Interviewer: How can a small binder grip a surface that mixes greasy strands with charged loops? That is the problem posed by this site on a DUF5655 domain-containing protein from Corynebacterium.

The target is: MHPTEEDLAGFFGTHDTERHLYDVFAGRTLAGFPGTRVKVHRTQISFYHPRLFAAVWLPVRAVRGRPEAYVVVTFMLDRQLDSPRIVESVEPRPGRWTHHVLVSTPQEIDDELLGWVEQARQLADHG

The starting 64-residue minibinder is: MSEVERIARKVAEELLKEMEDGEDWGFYGPEQLYRFFERYGVDVERVREYYKVLMEIAEELAKQ

Designer: It has to cover nonpolar side chains while giving nearby polar groups partners. The structures and binding changes here are all computed, and no measurement confirms them.

Interviewer: Which way does affinity move with E31N and R35E, in the binder's second helix?

Designer: Downward, by prediction, so the starting design stays. N31 hydrogen-bonds to target E88 but gives up E31's salt bridge to target R61 and its packing against target W57. Position 35 touches target T43 either way. The lost charge pair may matter, though neither substitution is isolated.

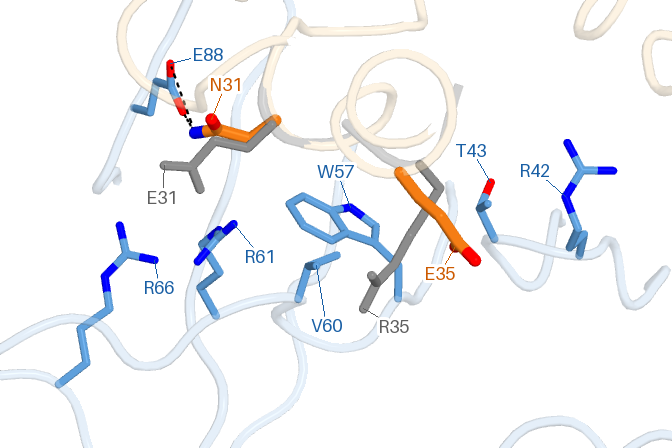
E31N and R35E near target T43, W57, R61 and E88, with old side chains gray, new ones orange and target residues blue. In every panel, a dashed line is a polar contact in that particular model; the description keeps to bonds found in a majority of the models.

Interviewer: Is the F36Y mutant, in the same helix, a stronger or weaker binder?

Designer: Neither; it is predicted to be about on par, and isn't kept. Both rings rest against target T43, and the added hydroxyl finds no steady partner.

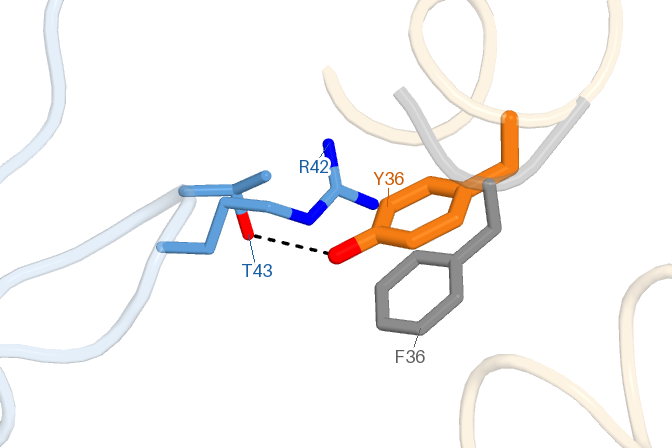
F36Y beside target R42 and T43.

Interviewer: I'm worried F27I with R48F might wreck binding. Should I be?

Designer: Yes, binding is predicted to worsen. In the binder's loop, F27 spreads across target L52, F53, A54, A55, T74 and F75, while isoleucine reaches only L52 and A54. In the third helix, position 48 loses its salt bridge to target E88. Either loss could contribute.

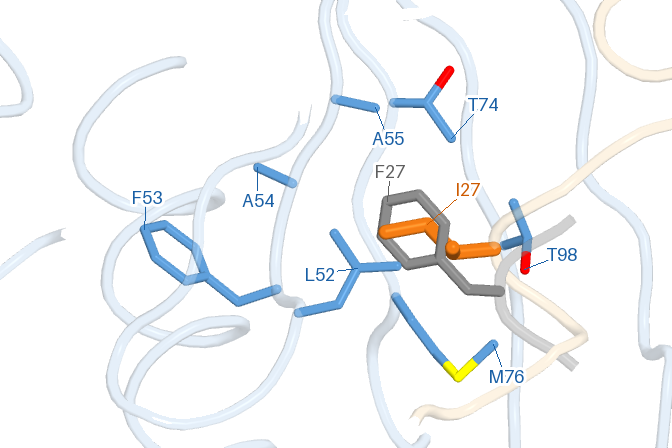
F27I among target L52, F53, A54, A55 and T74.

Interviewer: Where do D24V and Q32I take affinity?

Designer: Down, in the prediction. Loop residue D24 pairs with target R93, whereas valine leans on target L52. Isoleucine at 32 keeps touching target W57 but cannot make glutamine's hydrogen bond to target Q44. Both changes remove polar links, a plausible cost.

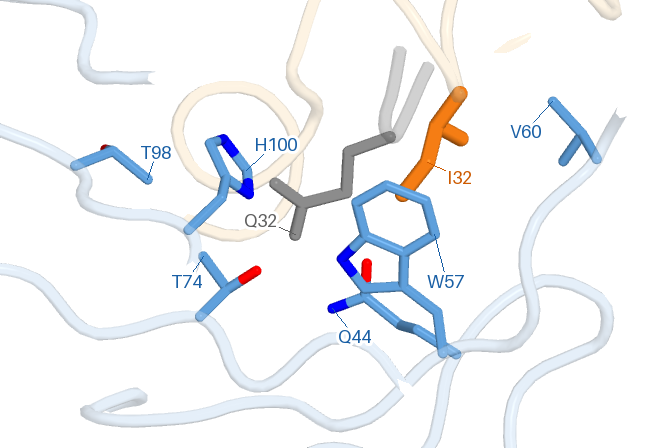
Q32I near target Q44, W57 and H100.

Interviewer: Is E23I with F36Y stronger or weaker than the best design so far?

Designer: Predicted weaker. Y36 now hydrogen-bonds to target T43, but the loop loses E23's hydrogen bond to target Y48, and I23 finds no lasting contact. Since F36Y alone is neutral, E23I is the likelier cause.

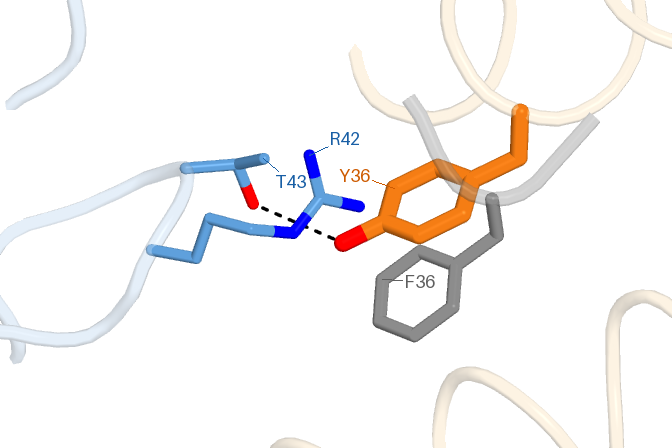
F36Y next to target R42 and T43.

Interviewer: Should I worry about E23Q and G29K, both in the loop?

Designer: Yes, binding is expected to suffer. K29 reaches target W57 and H100 and pairs with target E88, where glycine only grazes the surface. But Q23 trades target Y48 for a backbone hydrogen bond to target R93, and binder D24 loses its salt bridge there. The rearrangement may outweigh the gains.

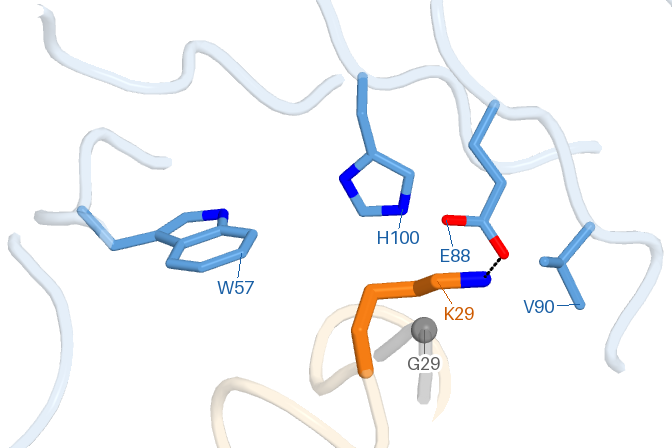
G29K near target W57, E88, V90 and H100.

Interviewer: Which direction does affinity go with Y34W and F36Y?

Designer: The prediction is downward. W34 lies against target V60, as tyrosine does, and Y36 adds contact with target R42. Meanwhile, binder E23 and F27 lose hydrogen bonds to target Y48 and T98. Perhaps the bulkier helix face disturbs the loop, but the local contacts don't explain the drop.

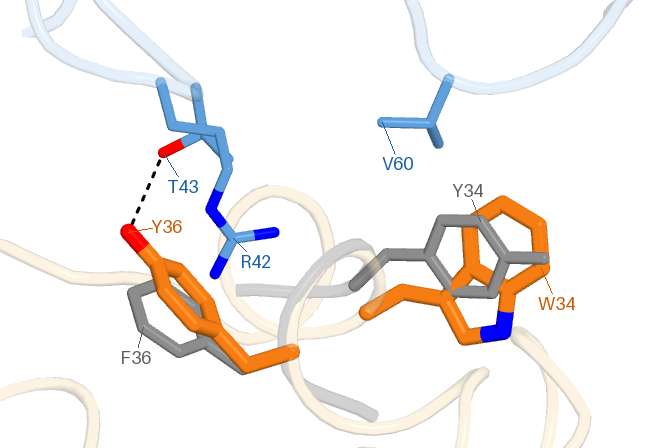
Y34W and F36Y beside target R42, T43 and V60.

Interviewer: Does G26E give a stronger or weaker binder?

Designer: Neither, as modelled, so glycine stays. Glutamate keeps this loop position's backbone hydrogen bond to target T98 and adds salt bridges to target R93 and R96. However, binder D24 loses its own bridge to R93, so the gain may be largely an exchange.

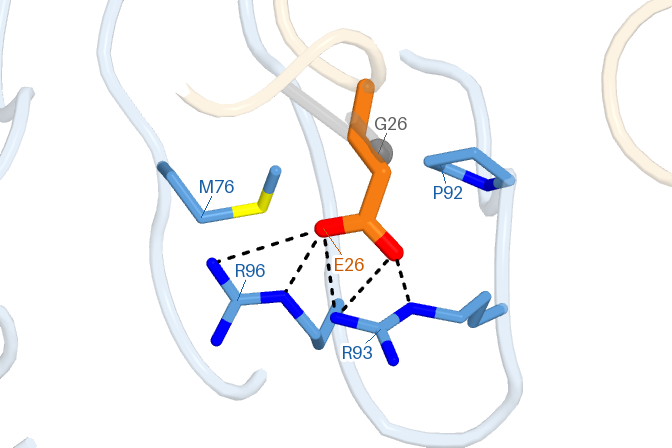
G26E near target M76, P92, R93 and R96.

Interviewer: Could D24Y with F27I spoil binding?

Designer: Yes, it is predicted to weaken. Y24 touches target M76 and R93 but has no charge for a salt bridge. I27 again covers less than phenylalanine, missing target A55 and F75. Both losses are plausible causes.

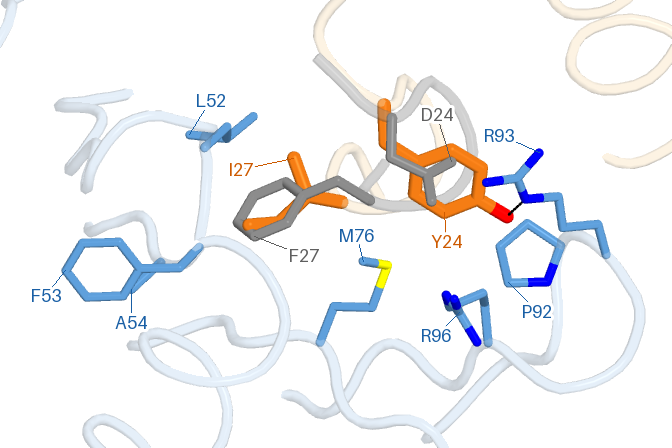
D24Y and F27I near target L52, F53, A54, M76 and R93.

Interviewer: Which way does W25Y, also in the loop, move affinity?

Designer: Upward, by prediction, making this the best design so far. Tryptophan lies against target R93, while tyrosine only brushes it. Binder E20 and E23 shift their packing from target Y48 to H41, and binder F27 reaches target M76. The smaller ring may let the loop settle better.

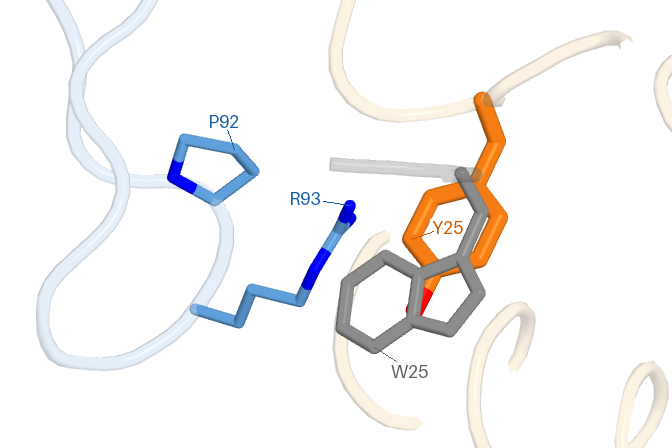
W25Y beside target P92 and R93.

Interviewer: On that background, is F27S with M55Q stronger or weaker?

Designer: Far weaker, the prediction says. Serine merely skims the target patch that F27 covers, and glutamine in the third helix largely gives up methionine's contact with target P92. Replacing both nonpolar side chains probably sacrifices much buried surface.

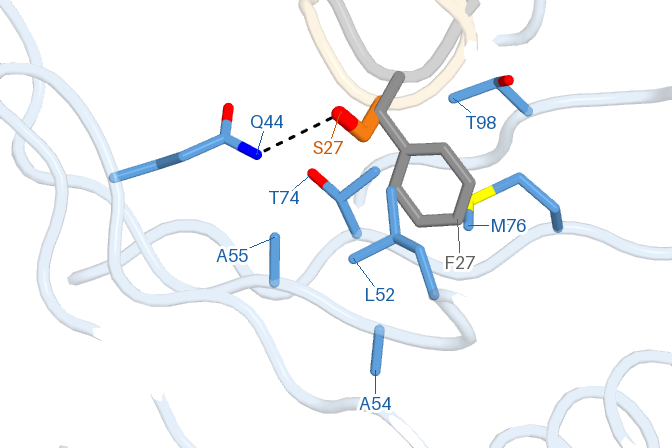
F27S near target L52, A54, T74 and M76.

Interviewer: I'm uneasy about E14D with P30H. Should I be?

Designer: No, they are expected to enhance binding, and both carry forward. Position 14, in the first helix, has no steady target contact either way. At the start of the second helix, histidine keeps proline's packing against target E88 and V90 and adds side-chain and backbone hydrogen bonds to E88. Binder G29's backbone also bonds to target H100, and binder E59 pairs with target R93, though binder R48 lets go of E88. P30H looks the likelier contributor, but isn't isolated.

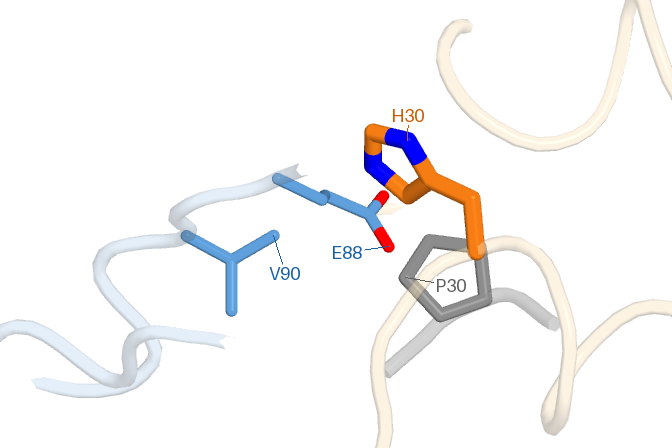
P30H beside target E88 and V90.

Interviewer: Where does affinity go with M19I and L54A?

Designer: Up, as computed, and this becomes the best design so far. Neither loop position 19 nor third-helix position 54 holds a target contact, before or after. Elsewhere, binder E23 gains a hydrogen bond to target Q44, and binder Y25 one to target R93, while some other contacts lapse. Any benefit seems indirect, perhaps through how the binder supports its loop.

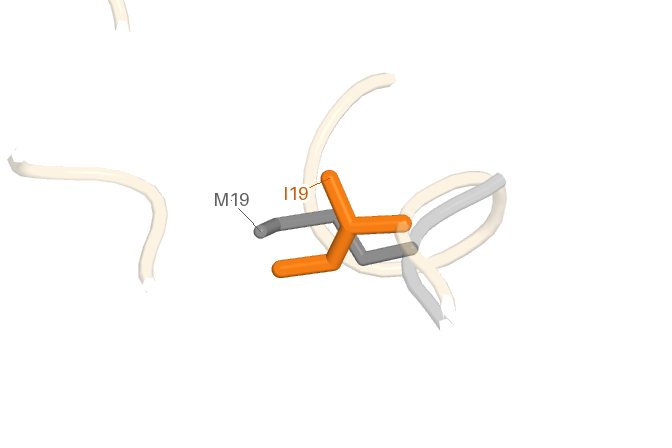
M19I, with no target residue close enough to be drawn.

Interviewer: Is the G29S mutant stronger or weaker?

Designer: It is predicted to be much weaker. Serine touches target W57 and H100, but glycine's backbone hydrogen bond to H100 disappears and the binder shifts on the target. Even a small side chain may crowd this spot or restrict the backbone, which also fits the G29K mutant.

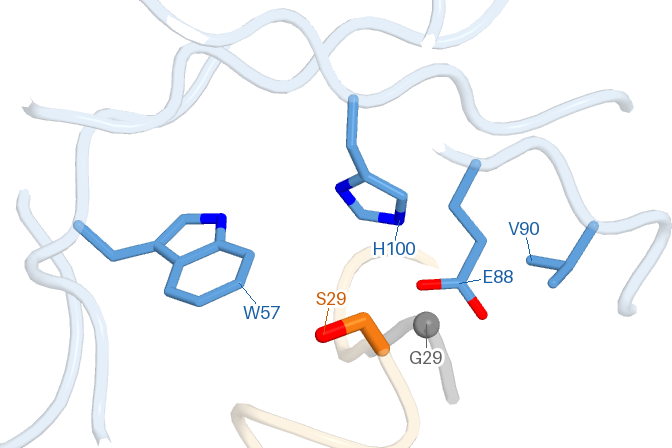
G29S near target W57, E88, V90 and H100.

Interviewer: Might E20I with R35Q wreck binding?

Designer: Yes, a large drop is predicted. Isoleucine still touches target H41 but loses E20's hydrogen bond to the backbone of target R42. Position 35 has little contact either way, and binder Y25 lets go of target R93. Losing a loop anchor could explain it, though R35Q may contribute.

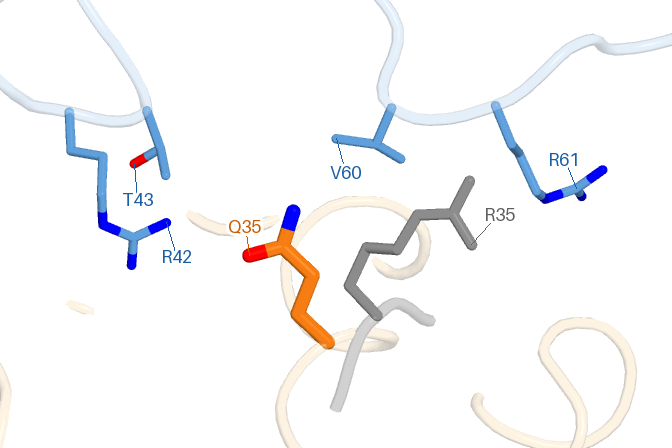
R35Q near target T43 and V60.

Interviewer: Which way do E31P and Y34A push affinity?

Designer: Sharply downward, in the model. E31's salt bridge, now to target R66, gives way to proline contacts with target E88, V90 and H100. Alanine loses Y34's packing against target R61, and the binder sits differently. Proline may also distort the second helix.

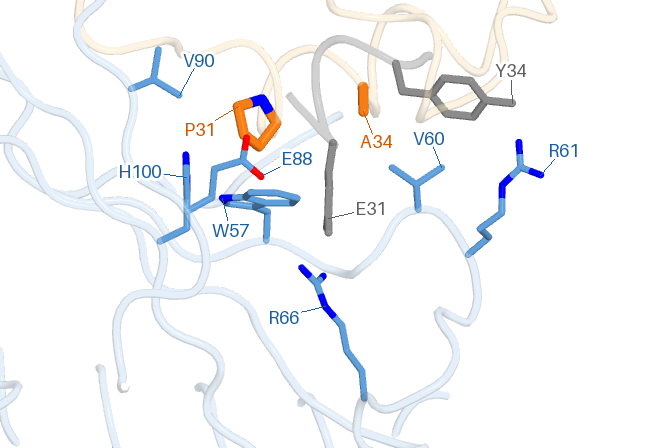
E31P and Y34A near target R61, R66, E88, V90 and H100.

Interviewer: Is H30E with E59N a stronger or weaker binder?

Designer: Far weaker, by prediction. Histidine's hydrogen bonds to target E88 are replaced by two negative charges close together, and N59, in the third helix, loses the salt bridge to target R93. The binder shifts, plausibly through both repulsion and lost attraction.

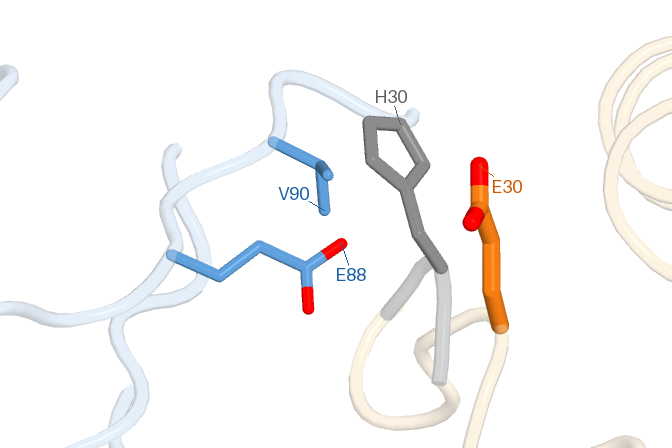
H30E beside target E88 and V90.

Interviewer: Which design comes out best overall?

Designer: The one carrying E14D, M19I, W25Y, P30H and L54A, predicted to bind far better than the start.

Its sequence is: MSEVERIARKVAEDLLKEIEDGEDYGFYGHEQLYRFFERYGVDVERVREYYKVAMEIAEELAKQ

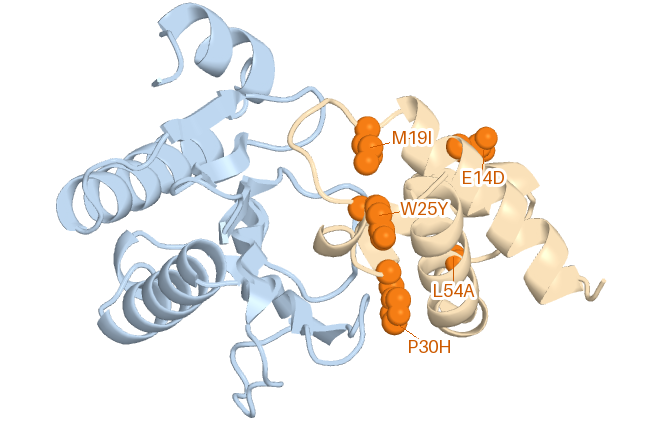
The final complex, with the target pale blue, the binder pale orange and side chains that differ from the start as orange spheres.

Interviewer: So what does this target want from a binder?

Designer: The predictions favor a closely fitted loop, with a broad aromatic ring at binder position 27 over the target's nonpolar patch, glycine at 29 against target H100, and tyrosine over tryptophan at 25. They also favor hydrogen-bonding side chains at binder positions 20 and 23, and a donor such as histidine at 30, facing target E88.

Around that center, the preferred design places acidic residues at 24, 31 and 59 opposite target arginines, Y34 against target R61, and Y51 and M55 over target P92. Many of these preferences come from paired substitutions, so individual roles remain uncertain.

The predictions argue against shrinking F27, adding a side chain at 29, putting an acid beside target E88, or swapping polar anchors for greasy residues. An added contact appears to offer little when it displaces an existing one.